A binder for this site on a putative cellobiose-specific IIA component of a Bacillota phosphotransferase system faced a mixed chemical problem. The target's helices displayed greasy side chains among histidines and charged groups, and covering the greasy ones meant also accommodating their polar neighbours.

Target sequence: MDEKTVEQSMQLILHSGTGRSAVIEAIQVLAQDHDIEKARKSIEAAGQEIGKAHDIQTAMMSAECDGQPVEKSILLIHAQDHFMTSLAVRDMAKLMVDLYEDLKKG

Starting nanobody (VHH): QVQLVESGGALVQPGGSLRLSCAASGFTSGLTYMRWYRQAPGKEREWVAGILIISGTTSYEDSVEGRFTISRDDARNTVYLQMNSLKPEDTAVYYCTKIVEDLRTGRVPEYWGQGTQVTVSS

Predicted structure:
Amino acid sequence: MDEKTVEQSMQLILHSGTGRSAVIEAIQVLAQDHDIEKARKSIEAAGQEIGKAHDIQTAMMSAECDGQPVEKSILLIHAQDHFMTSLAVRDMAKLMVDLYEDLKKG
Amino acid sequence: QVQLVESGGALVQPGGSLRLSCAASGFTSGLTYMRWYRQAPGKEREWVAGILIISGTTSYEDSVEGRFTISRDDARNTVYLQMNSLKPEDTAVYYCTKIVEDLRTGRVPEYWGQGTQVTVSS
Repeated sequence: MDEKTVEQSMQLILHSGTGRSAVIEAIQVLAQDHDIEKARKSIEAAGQEIGKAHDIQTAMMSAECDGQPVEKSILLIHAQDHFMTSLAVRDMAKLMVDLYEDLKKG
Repeated sequence: QVQLVESGGALVQPGGSLRLSCAASGFTSGLTYMRWYRQAPGKEREWVAGILIISGTTSYEDSVEGRFTISRDDARNTVYLQMNSLKPEDTAVYYCTKIVEDLRTGRVPEYWGQGTQVTVSS
């Protein structure tokens, strides 16, 4: 496996996993303190952490498009799963906060 | 408890060599990636080298490749950074870091040591 691909994969895993855990915690805290704006700020901060993974993914895709593809491996595939699931959890958490706010009004 | 303890930082002359050690404790599972970072005065922390524990695969930042070697002693849970042909621009605080993924939960904690000072001066 290419040495730079291992570093990039582990950076994807770290930033995605950290961001995903922070998003989940924001929802858990919202369930306890009912503070909608705090939850939104926490999700935004977690989204900035996932953004670091996004930058790495963008760089890898750009390199492949420029004829410098990364070596494919189970580690890289696993890192892509971390990245994509972190995006899905972030997006669902945003919807959960919106739904929670609407239910409190009604 | 997870602890990372760096040692071996010193003052050395240009062209000299130094070996840093990072003793880790409390880690027994998961996907583990050990790294060295450094931070020069007034600069951002920068990645230096990494080793994926399960395979022994190593990786290096371009400016240190060929001069620095990351290695491990699994029996002592210790990672080393052998630094050869040291230059004044290698002067920095060197940090040992560890990324561990719990493959059952997908959680990915990151740990940092306190750092060890390396000074390369003529």

Every structure and every effect on binding here was a computational judgement of a modelled interface, not a measurement. Residues are numbered sequentially along each chain, without an antibody scheme. Each step was compared with the parent, the best design up to that point.

Ile54→Ala + Leu103→Glu was predicted to make the nanobody bind better, and the variant became the parent. Position 54 in CDR2 had no lasting target contact before or after. In CDR3, Leu103 had grazed target His78, whereas Glu103 made no stable contact, so the contacts did not explain the gain.

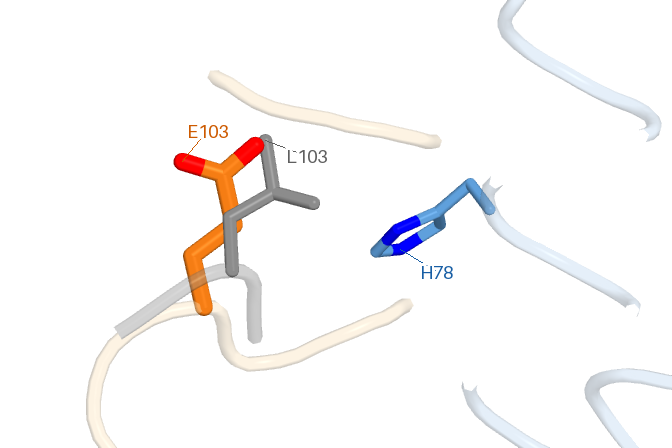
Leu103→Glu beside target His78, with the old side chain gray, the new one orange and the target blue. Each close-up shows one of several predicted models, with close polar atoms joined by dashes; the discussion ignores those that don't recur across predictions.

Judged against the parent, Tyr33→Trp + Glu101→Arg had a far looser predicted hold. In CDR1, Tyr33 had lain against target Val6, Glu7 and Met10 and hydrogen-bonded to Glu7, while Glu101 in CDR3 had bonded to target His78 and His82. The variant could not be placed reliably. Tryptophan lacks tyrosine's hydroxyl and arginine's side chain cannot accept hydrogen bonds, so either edit may have broken a polar anchor.

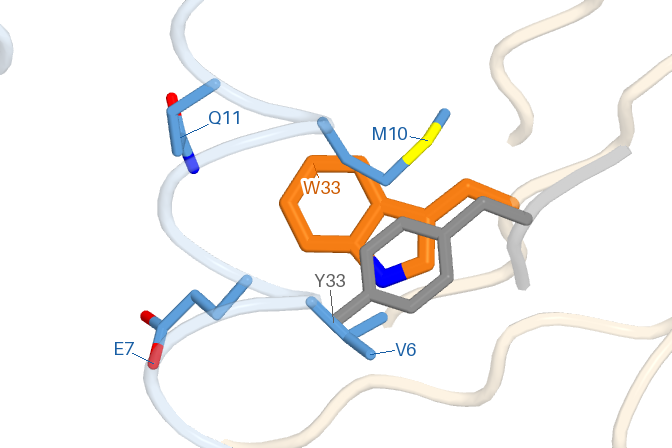
Tyr33→Trp with target Val6, Glu7, Met10 and Gln11.

Ser59→Glu + Gly106→Tyr registered as a predicted affinity gain and was carried forward. Ser59 in CDR2 had rested on target Glu3; Glu59 instead met Lys4 and Val6 and hydrogen-bonded to the target backbone at Thr5, Val6 and Glu7. These residues began a helix, where exposed amide groups generally welcome a carboxylate. Framework Trp47 and Tyr60 gained contacts with target Lys4, and binder Glu65 no longer sat near the like charge of target Glu3. In CDR3, Tyr106 kept glycine's backbone bond to target Arg20 and added packing against His78. Either edit could have contributed.

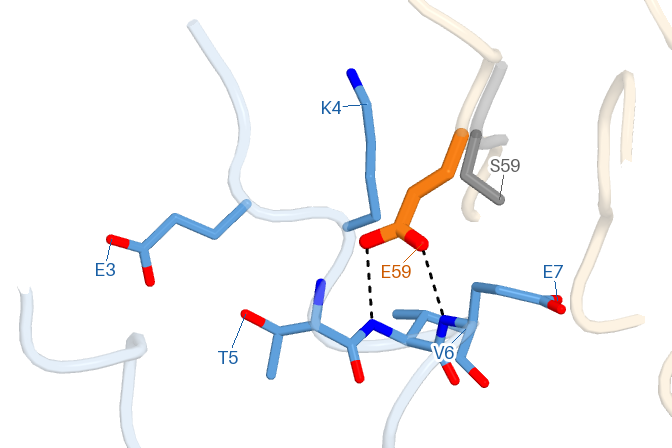
Ser59→Glu with the target stretch from Glu3 to Glu7.

The Glu101→Ser + Arg107→Glu variant was modelled as a worse binder than the parent. Ser101 still bonded to both target histidines but no longer packed against His78, and binder Tyr106 shifted from His78 to target Arg20. Position 107 in CDR3 only brushed target Ser21 either way. Hydrogen bonds alone may therefore have been insufficient without cover over His78, although the altered charges could also have mattered.

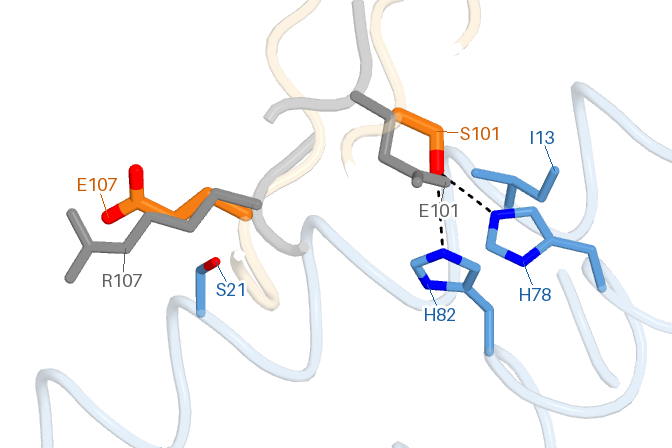
Glu101→Ser + Arg107→Glu with target Ile13, Ser21, His78 and His82.

Against the parent, Leu31→Tyr + Tyr106→Leu lost on predicted affinity. Leu31 in CDR1 had nestled against target Met10 and Leu75, but tyrosine only skimmed Leu75. Leu106 kept the backbone bond to target Arg20 and leaned on that residue instead of His78. The lost nonpolar contacts plausibly outweighed binder Glu101's new packing against target Ile13 and His82.

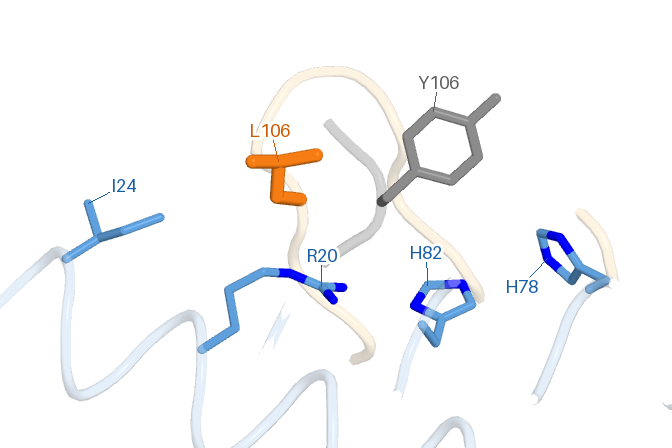
Tyr106→Leu with target Arg20, Ile24, His78 and His82.

The computed reading of Arg104→Asp + Val108→Ile was probably no real difference in affinity, so the parent stayed. In CDR3, position 104 had no settled contact with either charge. Ile108 kept valine's contacts with target Ile13, Leu14 and Gly17 and reached His82, while binder Tyr106 lost target His78. The extra carbon seemed to be tolerated without net benefit.

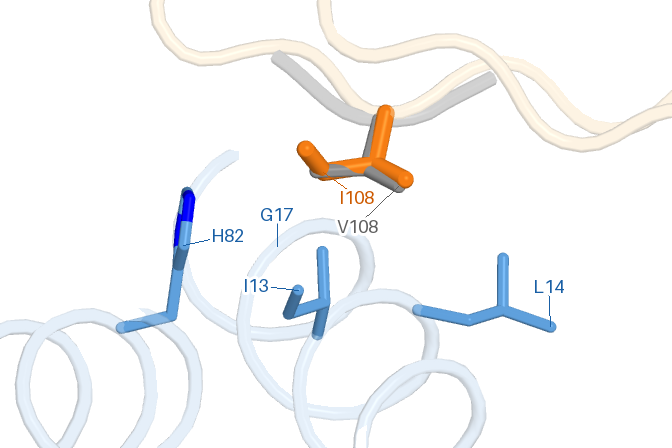
Val108→Ile with target Ile13, Leu14, Gly17 and His82.

Arg107→Tyr + Glu110→Val was predicted to make the nanobody bind far worse. Arg107 had only grazed target Ser21, whereas Glu110 in CDR3 had packed against target Leu14. Valine might seem a natural partner for leucine, but glutamate also offers methylene groups, on a longer chain. With no dependable model of the new complex, the cause remained open.

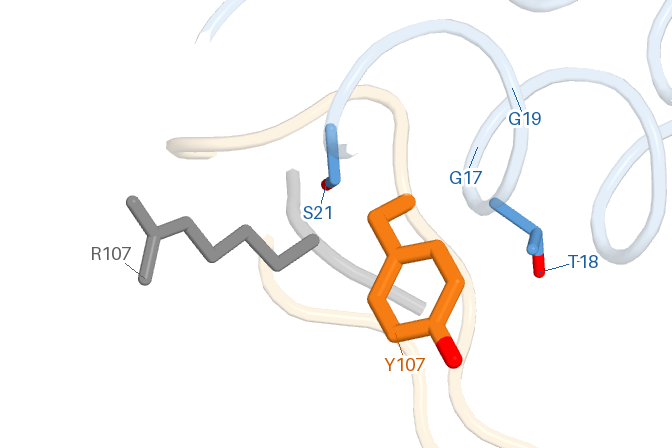
Arg107→Tyr, laid onto the parent's pose, with target Gly17, Thr18, Gly19 and Ser21.

Compared with the parent, Val108→Leu + Glu110→Leu had a much looser computed grip. Both original residues had touched target Leu14, and Val108 had also covered Ile13 and Gly17. No convincing binding arrangement emerged. Leucine branches differently from valine and lacks glutamate's charge, so shape or polarity may have mattered more than added grease.

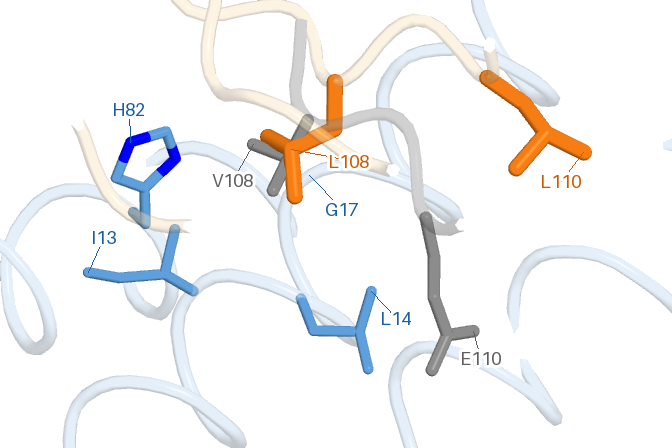
Val108→Leu + Glu110→Leu with target Ile13, Leu14, Gly17 and His82.

Ile99→Val + Glu110→Arg was flagged as a large predicted affinity loss. Ile99 in CDR3 had bridged target Met10 and Leu14, with binder Glu110 also against Leu14. Trimming the first or reversing the charge of the second could have disturbed this patch, but the variant's placement was too uncertain to tell.

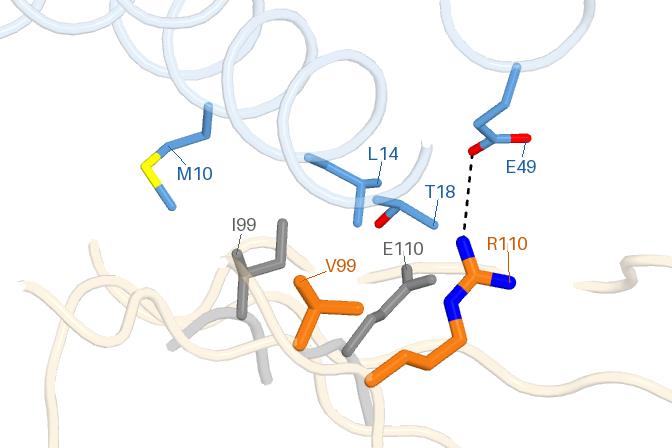
Ile99→Val + Glu110→Arg with target Met10, Leu14, Thr18 and Glu49.

The Glu59→Ser + Ile99→Phe variant was expected to be a far worse binder than the parent. It gave no trustworthy complex. Serine removed the carboxylate that had bonded to the start of the target helix, and a rigid phenyl ring may have crowded target Met10 and Leu14 where isoleucine had fitted.

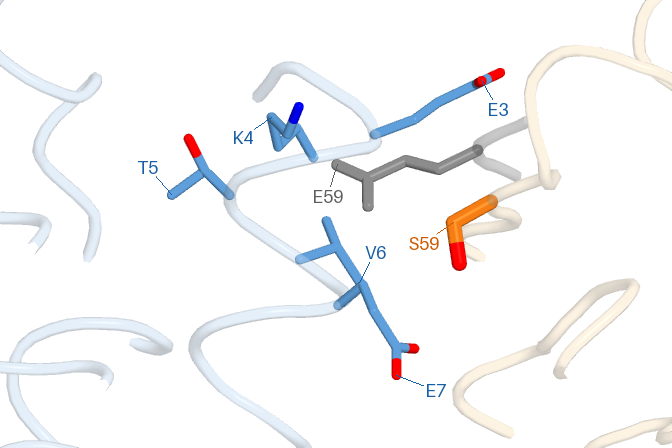
Glu59→Ser with target Glu3, Lys4, Thr5, Val6 and Glu7.

Glu59→Ser + Arg104→Glu lost to the parent on modelled affinity. Ser59 fell back onto target Glu3, giving up the backbone bonds, and binder Glu65 again approached that residue's negative charge. Position 104 still lacked a stable contact and had accepted aspartate in an earlier step, making position 59 the likelier, though unproven, cause.

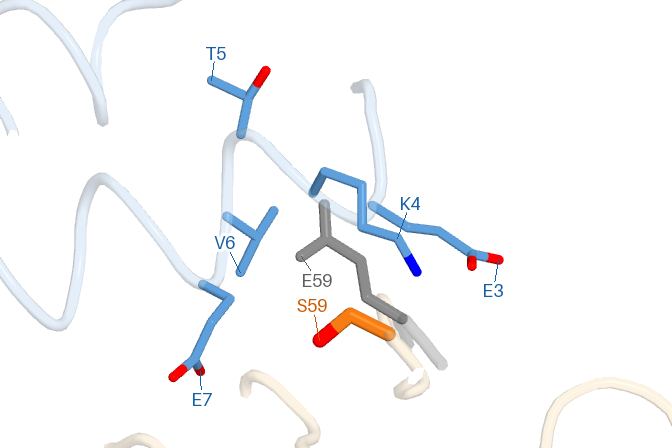
Glu59→Ser beside target residues Glu3 through Glu7.

For Leu31→Asp + Arg35→Asn, the prediction read as a large loss in affinity. Leu31 had contacted target Met10 and Leu75, and Arg35, also in CDR1, had lightly touched target Glu7, Gln11 and Leu14. Burying aspartate against nonpolar groups is costly and might explain the result, but no reliable structure was available to check.

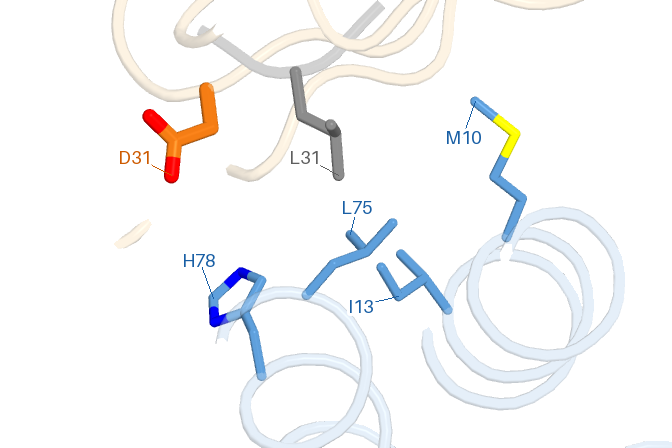
Leu31→Asp with target Met10, Ile13, Leu75 and His78.

Glu103→Pro + Pro109→Asn was computed to make the nanobody bind better, and both edits entered the parent. Neither CDR3 position held a lasting target contact before or after, and binder Tyr106 lost its backbone bond to target Arg20. The contacts thus offered no explanation; relocating a proline may have favored a suitable loop shape.

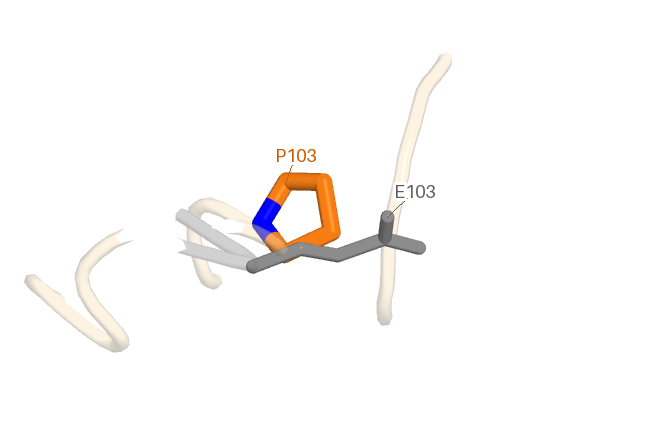
Glu103→Pro, with no target residue near enough to be drawn.

Set against this parent, Glu101→Pro + Glu110→Asp had a far weaker predicted hold. The variant found no well-defined position on the target. Proline could not reproduce Glu101's bonds to target His78 and His82, and aspartate kept Glu110's charge but shortened its reach toward target Leu14. Either might have been responsible.

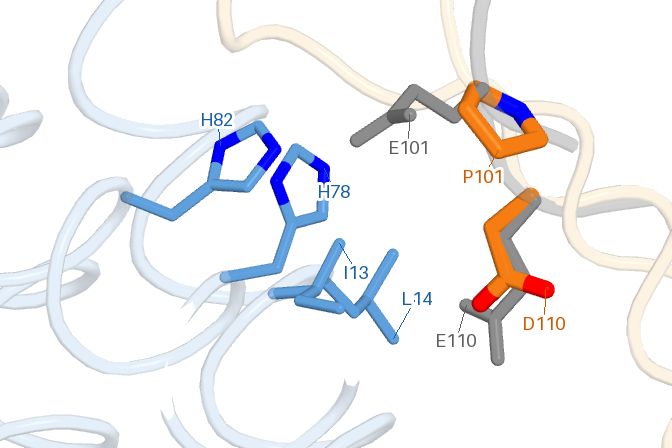
Glu101→Pro + Glu110→Asp, laid onto the parent's pose, with target Ile13, Leu14, His78 and His82.

Glu59→Ser + Tyr106→Gly signalled a loss in computed affinity. With these starting residues restored, Ser59 traded the helix backbone bonds for contact with target Glu3, and binder Glu65 was again near that acid. Gly106 only skimmed target Arg20 and His82, without tyrosine's packing on His78. This step supported the value of the pair without separating its members.

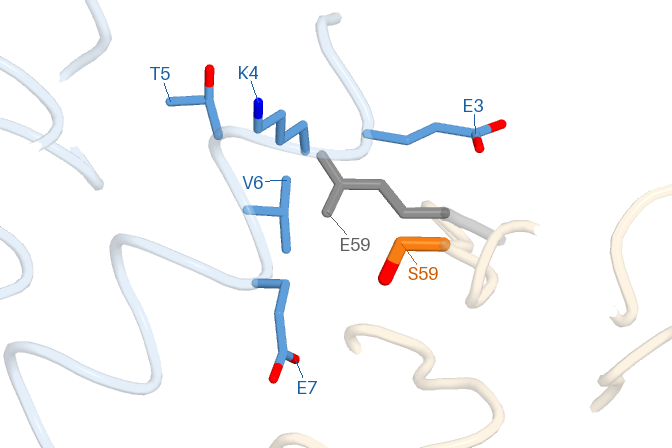
Glu59→Ser alongside the target segment Glu3 to Glu7.

The Glu59→Met + Glu101→Leu variant was predicted to be a much poorer binder than the parent. Its complex could not be modelled with confidence. Both edits exchanged a carboxylate for a nonpolar group, presumably sacrificing hydrogen bonds at the target's helix start and at its histidine pair together.

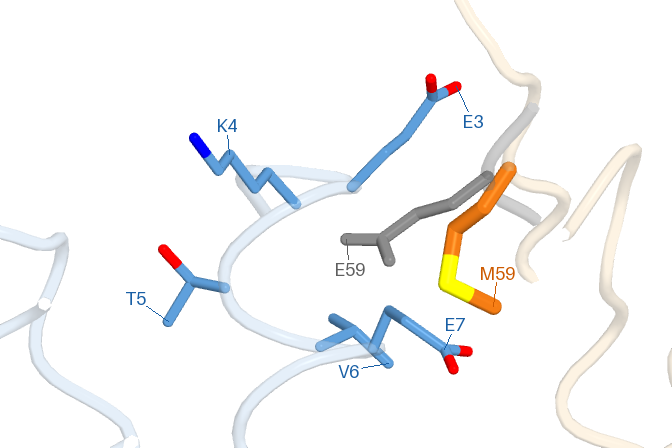
Glu59→Met with target Glu3, Lys4, Thr5, Val6 and Glu7.

Against the parent, Leu52→Asn + Ile99→Met lost heavily on predicted affinity. Leu52 in CDR2 had covered target Val6, and Ile99 had covered target Met10 and Leu14. A polar amide and a flexible, unbranched chain may have matched these surfaces poorly, though the new contacts could not be established.

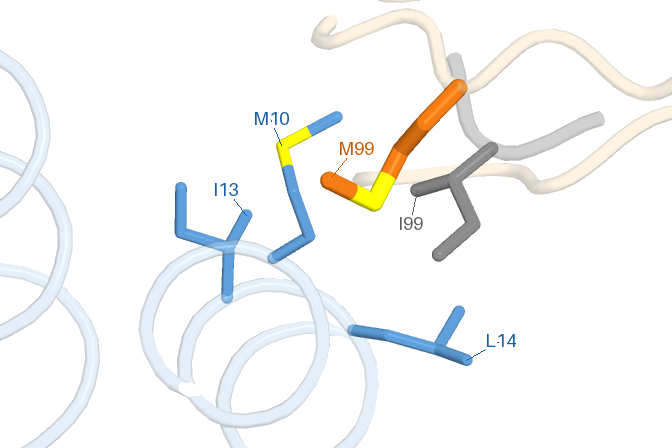
Ile99→Met with target Met10, Ile13 and Leu14.

The best design overall carried Ile54→Ala + Ser59→Glu + Leu103→Pro + Gly106→Tyr + Pro109→Asn. Its interface was modelled confidently, and it was predicted to bind far better than the start.

Final sequence: QVQLVESGGALVQPGGSLRLSCAASGFTSGLTYMRWYRQAPGKEREWVAGILIASGTTEYEDSVEGRFTISRDDARNTVYLQMNSLKPEDTAVYYCTKIVEDPRTYRVNEYWGQGTQVTVSS

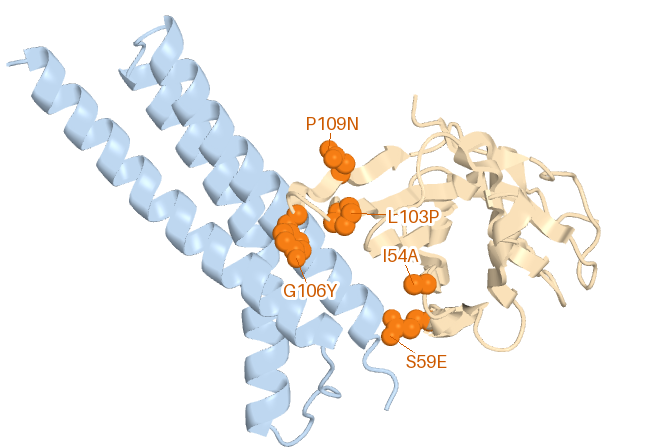
The whole final complex, with the target pale blue, the binder pale orange and side chains that differ from the start as orange spheres.

The predictions favored a binder with two polar anchors: Glu59 at the target backbone from Thr5 to Glu7, and Glu101 at target His78 and His82, with the ring of binder Tyr106 against His78. They also favored fitted aliphatic side chains: Leu31 and Ile99 around target Met10, Leu52 on target Val6, and valine or isoleucine at 108 over target Ile13, Leu14 and Gly17. Binder Tyr33 and Trp47 bonded to target Glu7, binder Tyr37 to target Gln11, and binder Asp62 formed a salt bridge with target Lys4.

The predictions argued against removing either anchoring carboxylate or putting polar groups on the greasy patch. Every variant that replaced Ile99 or Glu110 fared far worse, even with a conservative substitute. Because edits always came in pairs, each preference for a single position remained an inference.